# Reading a nanobody interface on a PIN family toxin

A tyrosine sits on a helix of a putative PIN family toxin, part of a toxin-antitoxin system from the Patescibacteria group. Around it lie small and oily side chains, other aromatic rings and a glutamate. This patch is the target for a ranked series of variants of a 119-residue nanobody. All structures and outcomes here are computed predictions, and real binding may differ.

Target sequence: MARIKRVVIDTNVWLSALYFSGKPAQVVNLIEDKKMISIISGFILQEIKEKMVINFDTPVYAANATISYISSLSEVASLKGVDFDLRDSDDNQVLETAVVGKCDFLITGDRDLLSLEKYNQVKMITPAQFLANFKI

Starting nanobody: EVQLVESGGGVVQPGRSLRLSCAASGFTFSSYAMSWVRQAPGKGLEWIGDIFLNGFTYYNPSLKSLVTISRDDSTNTLYLQMNSLRAEDTAIYYCAKARGLVPLNYGLWGKGTLVTVSS

Predicted starting complex, target first:
Amino acid sequence: MARIKRVVIDTNVWLSALYFSGKPAQVVNLIEDKKMISIISGFILQEIKEKMVINFDTPVYAANATISYISSLSEVASLKGVDFDLRDSDDNQVLETAVVGKCDFLITGDRDLLSLEKYNQVKMITPAQFLANFKI
Amino acid sequence: EVQLVESGGGVVQPGRSLRLSCAASGFTFSSYAMSWVRQAPGKGLEWIGDIFLNGFTYYNPSLKSLVTISRDDSTNTLYLQMNSLRAEDTAIYYCAKARGLVPLNYGLWGKGTLVTVSS
């Protein structure tokens, strides 16, 4: 019997799922339906909150409510500050979340992360690619 | 057509409890976060709280000891339980449906139900 998959979803995929319908929202629906385990870190939660407030003009209390909900859906990983020597330090933190969380997939649209293809057992994949290979 | 209809408002004495209902139709109720908001006379909108898809609730900190939000997806109904009502709780109470999962990104509002707390 196939083991339930462990995934990390990057910040921008979360934001797309929260505000719009589409492939990112379908990925989050799988987490809500407990079809896979979401791994998240304080870094990703804080980045979601900041972008909700700054980029989407969302009031702080609504952003707080939303990150509390996301946290309730997820297993929270504690980062140690491992340096993977990535160009973007934010990508470094997202990759660490996947490694610490022993994830099967890192679901992202970020070209730098996707160009890695994998790190150890963690595969970098888009929401669309993930859904195409994942039966519900 | 997509609709939200609030009910259960009226005149109540201070210290009493009141349960408001919001009947939803025309959309997949179980797929959306829902909220309660109120507007006291001459005031702006005040957010009361939210309920998400799995029943997770998040409340305005100033109101959280006084209110409970629940939903019944089998009857497409959202509820607001209010306790120990005060004159300052006099307001029109609205339910709202989010466009996505983010509170205050509302795509649809009800017409509201008036609650008057008066001795």

Numbering runs sequentially along each chain, without an antibody scheme. That tyrosine is the target's Tyr69, and the nanobody's CDR2 loop covers its helix with Phe52, Phe56 and Tyr58. The CDR3 loop reaches across to target Leu18 and Tyr19. Each design is compared with the parent sequence, meaning the best so far, and every substitution is in the binder.

## CDR3 beside target Leu18

The first design carries Gly100→Arg, replacing a glycine that only grazes target Leu18. It is predicted to be a far stronger binder and becomes the parent sequence.

The arginine hydrogen-bonds to the backbone of target Ala17 and rests on Ala25. Elsewhere, binder Asn54 bonds to the target's Glu32 backbone, Arg99 meets target Tyr19, and the Leu101 backbone bonds to target Thr66. A long side chain with a polar tip probably anchors the loop and helps its neighbors settle.

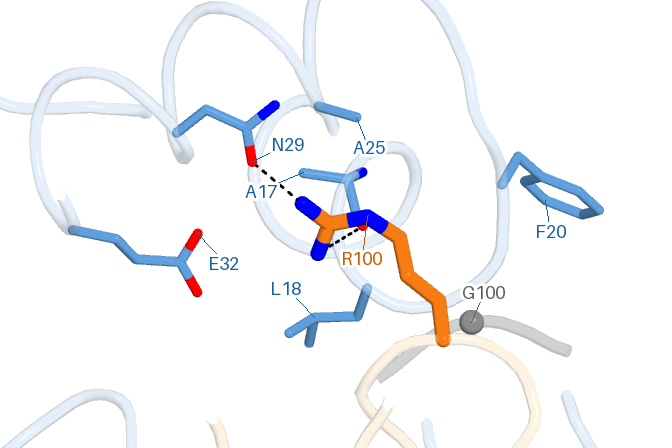
Gly100→Arg, with the old residue in gray, the new one in orange, and target Ala17, Leu18, Phe20, Ala25, Asn29 and Glu32 in blue. Throughout, dashed lines are the polar contacts of just the one model drawn; the discussion ignores those that don't recur across predictions.

Arg99→Gly/Leu104→Gly removes an arginine lying against target Tyr19 and Phe20 and a leucine lying against target Tyr61. The complex is expected to form far less readily. Gly99 has no stable contact, Gly104 just brushes Tyr61, and binder Arg100 loses its bond to target Ala17. Lost packing or a floppier loop could be responsible, and this design alone cannot separate the substitutions.

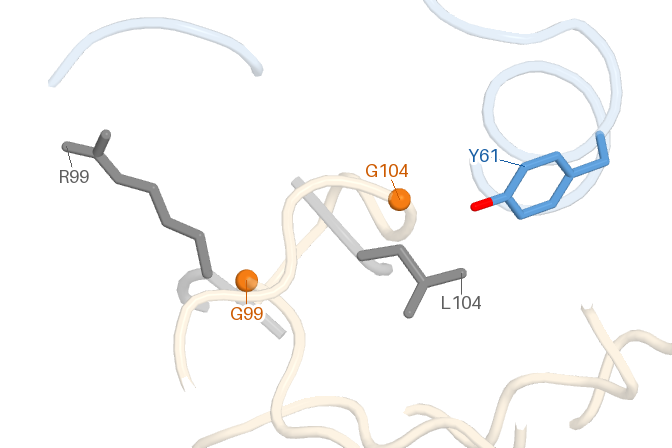
Arg99→Gly/Leu104→Gly near target Tyr61, with the parent binder overlaid on the new pose.

## CDR2 and the flanks of CDR3

Tyr58→Asn/Asn105→Met changes a ring spanning target Asn64, Ala65 and Ser68, along with an asparagine that has no regular partner. The target should be bound about as well as by the parent sequence, according to the prediction, and the pair is not kept. Asn58 touches target Ala65 and bonds to its backbone, while Met105 reaches target Thr58. These gains may offset the missing ring.

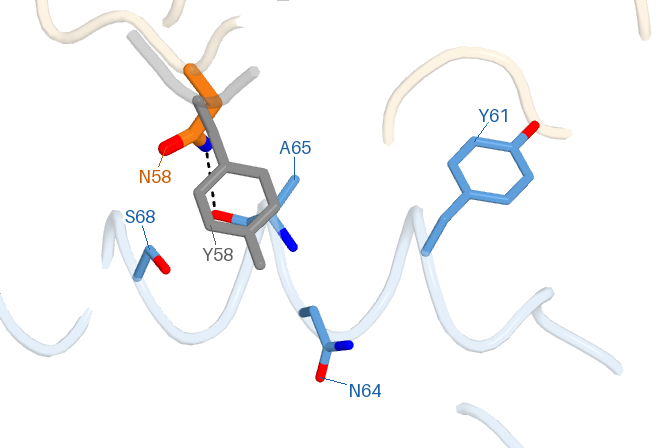
Tyr58→Asn beside target Tyr61, Asn64, Ala65 and Ser68.

Leu53→Val shortens a side chain resting on target Glu32. Modelled binding moves neither up nor down, so leucine stays. Valine still touches Glu32, while binder Asn54 trades its bond to that residue for contact with target Tyr69. Either aliphatic side chain appears to serve here.

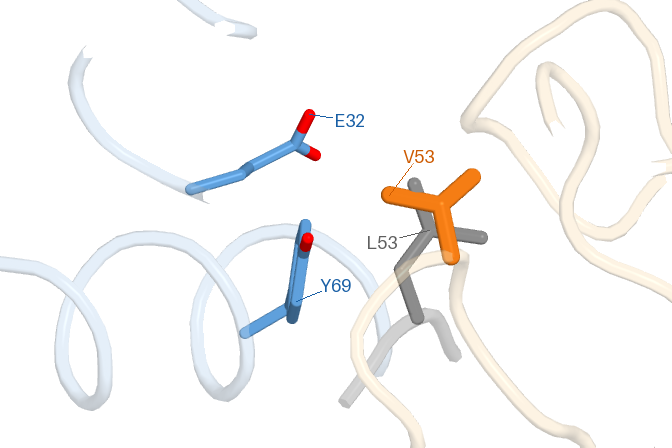
Leu53→Val with target Glu32 and Tyr69.

Arg99→Leu/Asn105→Gln replaces the arginine on target Tyr19 and Phe20 and the unengaged asparagine. In the prediction, the pair seems to hurt binding, and it is set aside. Leu99 retains only Tyr19, while Gln105 hydrogen-bonds to target Thr58 and the backbone of the target's own Phe56. Binder Leu101 loses its backbone bond to target Leu18, and Asn54 its bond to target Glu32, which may outweigh those additions.

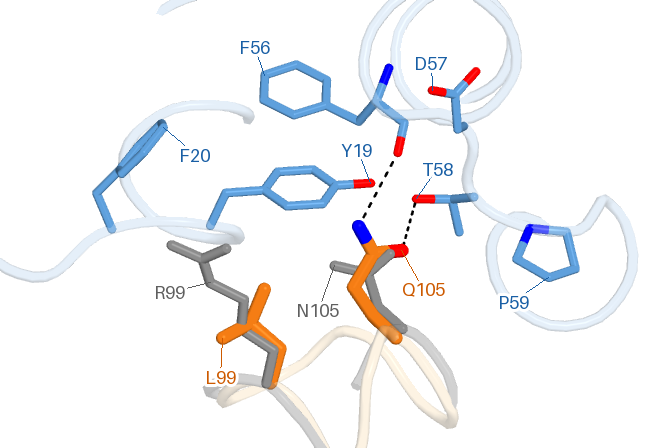
Arg99→Leu/Asn105→Gln among target Tyr19, Phe20, Phe56 and Thr58.

Phe52→Ile exchanges the ring that covers target Ala65, Thr66 and Tyr69. This variant is predicted to underperform the parent sequence by a wide margin. The model cannot place it reliably, so its contacts are unknown. A branched side chain plausibly makes a poor replacement for a flat ring against this helix.

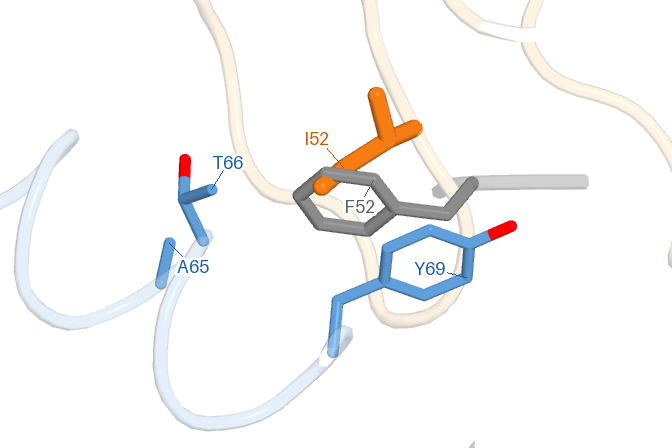
Phe52→Ile near target Ala65, Thr66 and Tyr69.

## Target Tyr61 and the periphery

Leu104→Gly now appears alone, removing the leucine on target Tyr61. The result is a stronger predicted binder and the new parent sequence. Glycine hardly reaches Tyr61, so the contacts do not explain the gain, though the loop may bend with less strain. This points to Arg99→Gly as the likelier problem in the earlier double-glycine design.

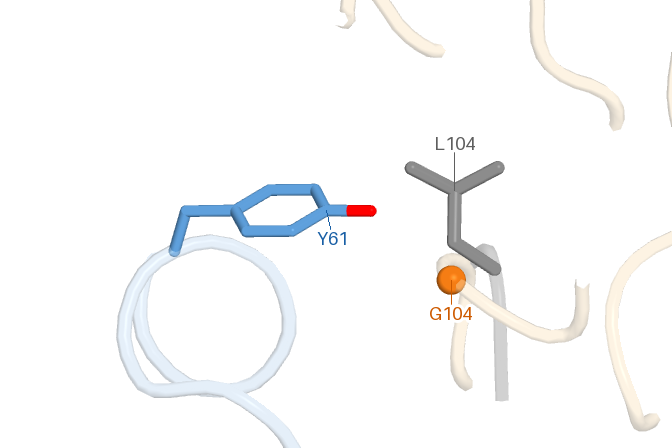
Leu104→Gly next to target Tyr61.

Ala33→Leu/Gly107→Asp alters positions in CDR1 and CDR3 that make no lasting contact with the target. The complex is expected to form more readily, and both substitutions carry forward.

Neither new residue engages the target. Binder Arg100 adds packing on target Leu18 and Tyr19, while binder Phe52, Asn54 and Arg99 let go of target Thr66, Glu32 and Tyr19, respectively. The benefit is probably indirect, through loop shape, and cannot be assigned to either substitution.

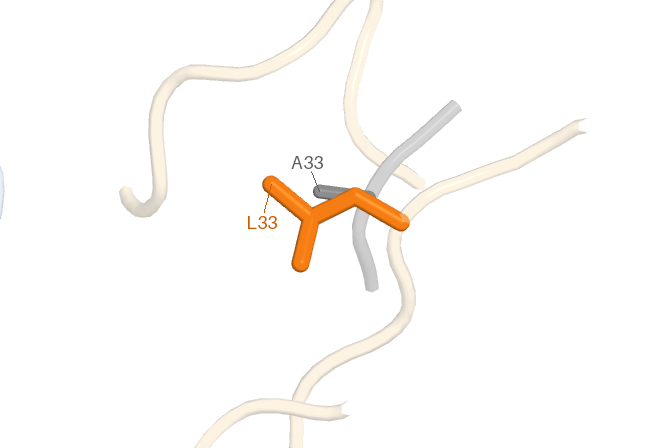
Ala33→Leu, with no target residue near enough to draw.

## Along the Tyr69 helix and across to target Tyr19

Asn54→Val replaces a residue that skims target Tyr69, Ser72 and Leu73. The target is predicted to be bound far worse than by the parent sequence. Valine leans on target Glu32 and binder Phe52 regains target Thr66, but Arg100 leaves target Ala25. Asparagine followed by glycine often forms a tight turn, which a branched valine might distort.

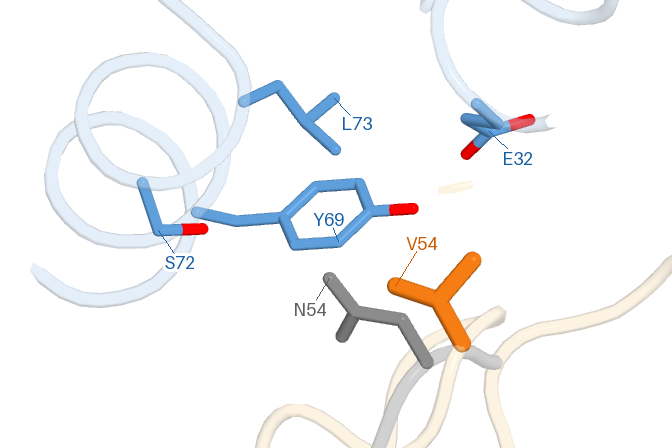
Asn54→Val with target Glu32, Tyr69, Ser72 and Leu73.

Phe52→Val/Tyr58→Asp removes one ring from target Ala65 and Tyr69 and another from Asn64, Ala65 and Ser68. Computed binding moves sharply downward. Val52 keeps only Tyr69, Asp58 keeps only Ala65, and binder Leu101 loses its bond to target Thr66. Thinner coverage of the helix is the likely cause, consistent with Phe52→Ile, although either substitution could contribute.

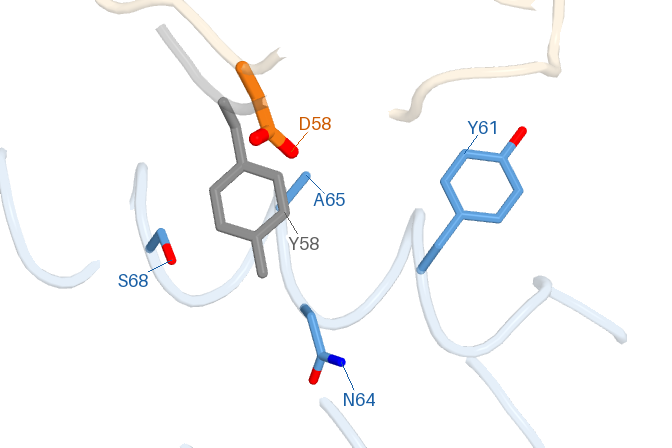
Tyr58→Asp facing target Tyr61, Asn64, Ala65 and Ser68.

Arg100→Val/Val102→Tyr changes the middle of CDR3. The arginine bonds to target Ala17 and lies along Leu18, Tyr19, Phe20 and Ala25, while the valine nestles among target Leu18, Tyr19 and Met52. The pair seems to hurt predicted binding badly.

Val100 reaches only Leu18 and Tyr19. Tyr102 swaps Leu18 for target Thr58, and binder Leu101 again loses its bond to target Thr66. One replacement may be too short and the other too bulky.

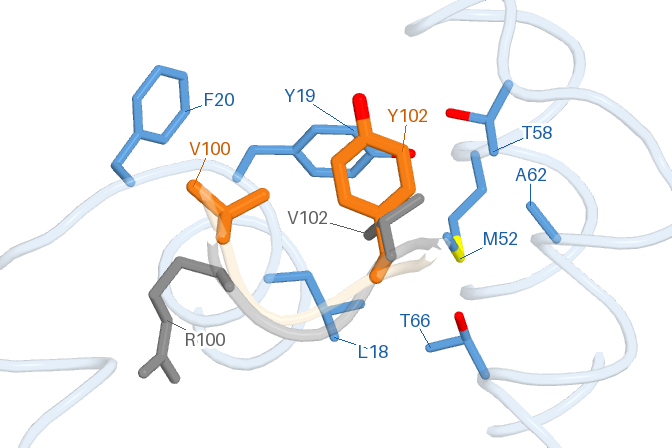
Arg100→Val/Val102→Tyr amid target Leu18, Tyr19, Phe20, Met52 and Thr58.

Tyr58→Gln puts a flexible amide in place of the ring on target Asn64, Ala65 and Ser68. The variant's modelled binding falls short of the parent sequence. Glutamine keeps Ala65 and Ser68, even hydrogen-bonding to the serine, but loses Asn64. The new bond apparently does not repay the ring's broad contact. The earlier Asn58 design may have held level through its different bond or its accompanying Met105.

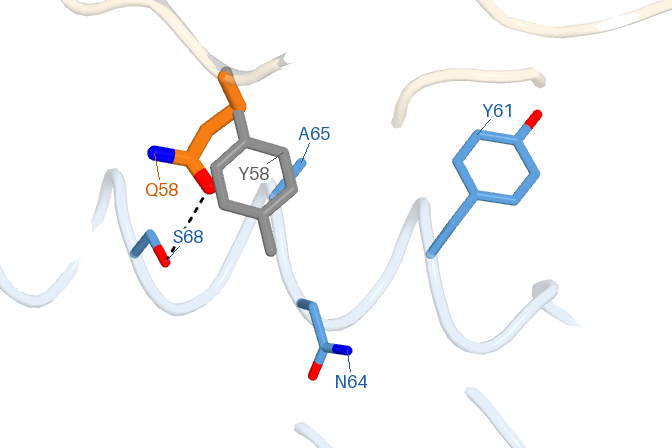
Tyr58→Gln alongside target Tyr61, Asn64, Ala65 and Ser68.

Val102→Phe enlarges the side chain tucked among target Leu18, Tyr19 and Met52. This is predicted to be a far weaker binder. The ring touches Tyr19 and target Thr58 but leaves Leu18 and Met52. Binder Arg100 also comes away from Leu18 and Tyr19, and Leu53 from target Glu32. As with tyrosine, the space looks too small for a ring.

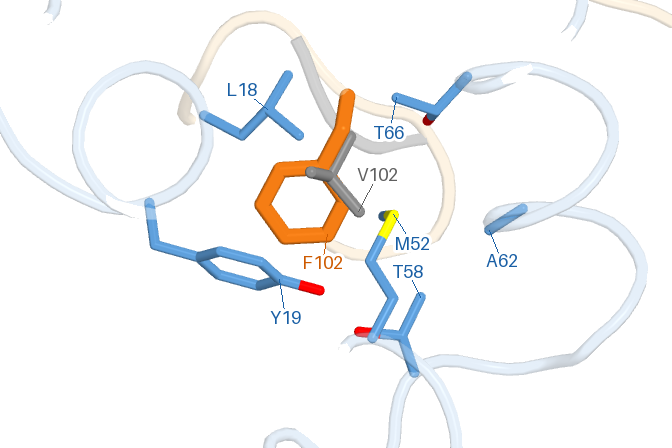
Val102→Phe surrounded by target Leu18, Tyr19, Met52 and Thr58.

Asn54→Asp/Phe56→Ser changes the asparagine skimming target Tyr69, Ser72 and Leu73 and the ring on target Ser68, Tyr69 and Ser72. The complex is expected to form less readily. Asp54 settles against Tyr69, which Ser56 scarcely reaches, and binder Leu53 and Tyr58 lose target Glu32 and Asn64, respectively. The missing ring is a plausible cause, but the added charge could also matter.

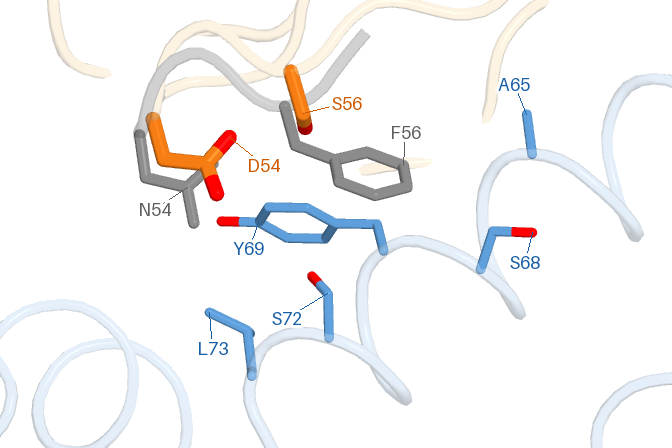
Asn54→Asp/Phe56→Ser by target Ala65, Ser68, Tyr69, Ser72 and Leu73.

## The target backbone at Ala17 and Leu18

Arg100→Tyr/Gly104→Met replaces the arginine bonded to target Ala17 and the glycine grazing target Tyr61. In the model, the target is bound far worse than by the parent sequence. Tyr100 retains target Leu18, Tyr19 and Phe20 but neither Ala25 nor the Ala17 bond. Met104 spreads over target Pro59, Tyr61 and Ala62. Both substitutions may cost something, since leucine at 104 also touched more than glycine yet ranked lower.

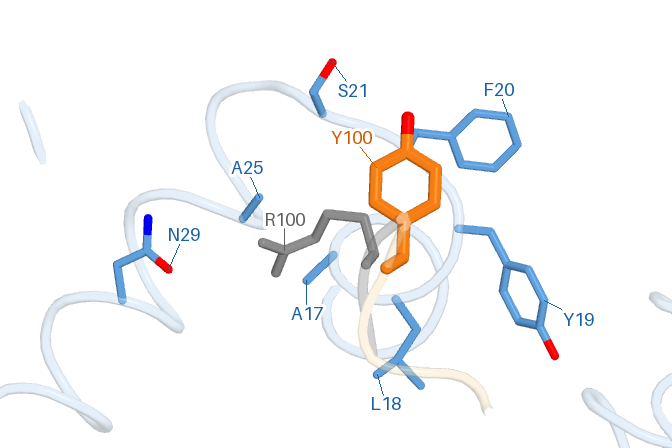
Arg100→Tyr near target Ala17, Leu18, Tyr19, Phe20 and Ala25.

Arg100→Trp sets a large, rigid ring where arginine bonds to target Ala17 and runs past Leu18, Tyr19, Phe20 and Ala25. Predicted binding drops steeply. Tryptophan contacts target Leu18, Val28, Glu32 and Tyr69, with a hydrogen bond to Glu32, and the nanobody shifts. Binder Phe52 moves from target Tyr69 to Tyr61 and Ala62, suggesting that the tryptophan fits only by displacing CDR2.

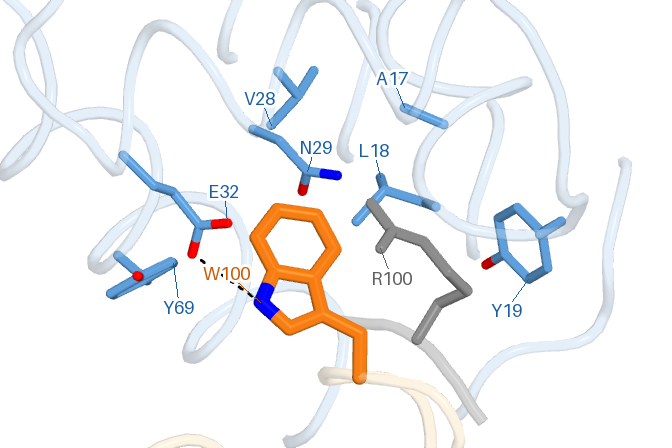
Arg100→Trp among target Ala17, Leu18, Val28, Glu32 and Tyr69.

Leu101→Phe enlarges a residue that sits against target Leu18 and Tyr69 while its backbone bonds to target Thr66 and the Leu18 backbone. The substitution seems to hurt computed binding greatly. The ring adds target Ala17, Val28 and Glu32, but the Leu18 bond disappears. Binder Arg100 switches its bond from target Ala17 to Asn29 and leaves Leu18 and Tyr19. The extra bulk probably pries the loop out of position.

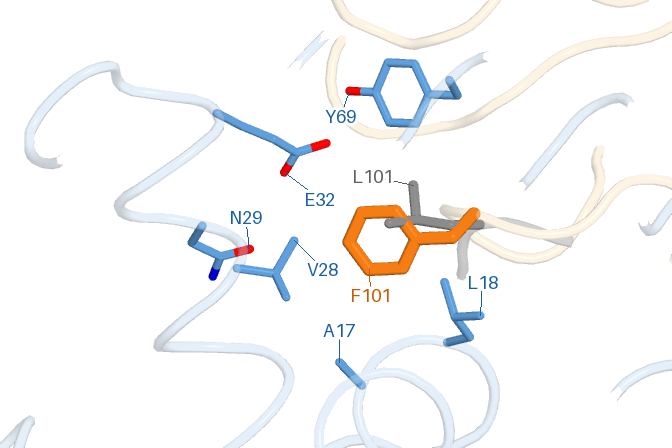
Leu101→Phe with target Ala17, Leu18, Val28, Asn29, Glu32 and Tyr69.

Arg100→Gly restores the starting residue, removing the side chain that bonds to target Ala17 and lies along its neighbors. The variant is predicted to greatly underperform the parent sequence. Glycine holds no contact, and target Leu18 loses both its bond with binder Leu101 and its packing with Val102. The arginine thus appears to support this whole stretch of CDR3.

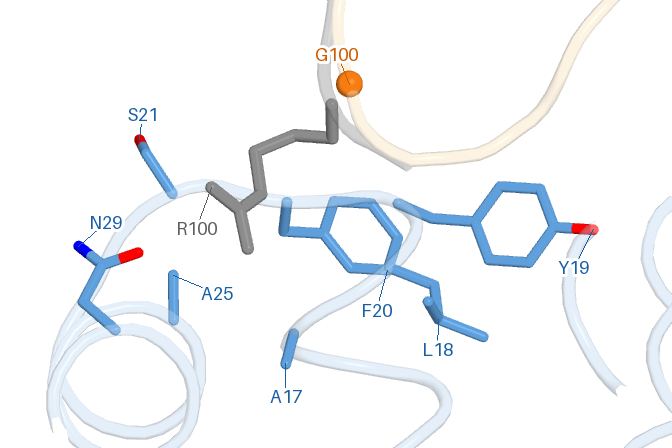
Arg100→Gly beside target Ala17, Leu18, Tyr19, Phe20 and Ala25.

## The whole interface

The best design combines Ala33→Leu/Gly100→Arg/Leu104→Gly/Gly107→Asp. It is predicted to bind far better than the starting nanobody, with a confidently modelled interface.

Final sequence: EVQLVESGGGVVQPGRSLRLSCAASGFTFSSYLMSWVRQAPGKGLEWIGDIFLNGFTYYNPSLKSLVTISRDDSTNTLYLQMNSLRAEDTAIYYCAKARRLVPGNYDLWGKGTLVTVSS

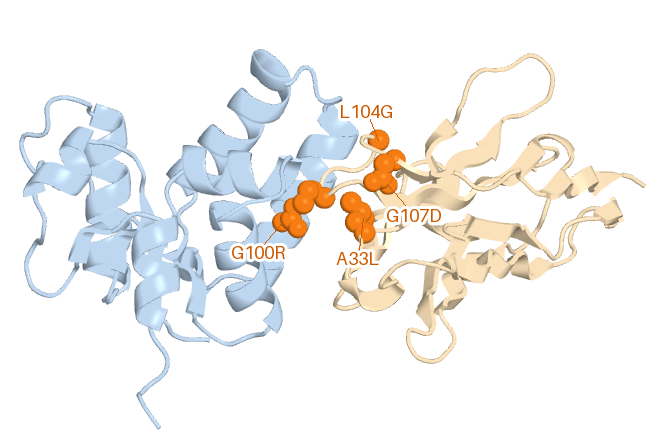
The final complex, with the target in pale blue, the binder in pale orange and side chains that differ from the start as orange spheres.

The predictions favor a CDR3 fitted closely around target Leu18. Binder position 100 does best with arginine, whose long stem packs while its tip bonds to the target's Ala17 backbone. Designs with glycine, valine, tyrosine or tryptophan there all rank far lower. Binder Leu101 and Val102 supply compact, oily side chains, with the Leu101 backbone bonded to target Leu18 and Thr66. Glycine is preferred to leucine at binder position 104, and Leu33 with Asp107 seems to help indirectly.

Along the target's Tyr69 helix, the predictions favor aromatic rings from the binder: most clearly Phe52, then Tyr58 and, less certainly, Phe56. Position 53 accepts leucine or valine, while 54 prefers asparagine to valine. The things to avoid are stripping rings from CDR2, crowding them into positions 100 to 102, and gaining new contacts at the expense of CDR3's hydrogen bonds to the target backbone.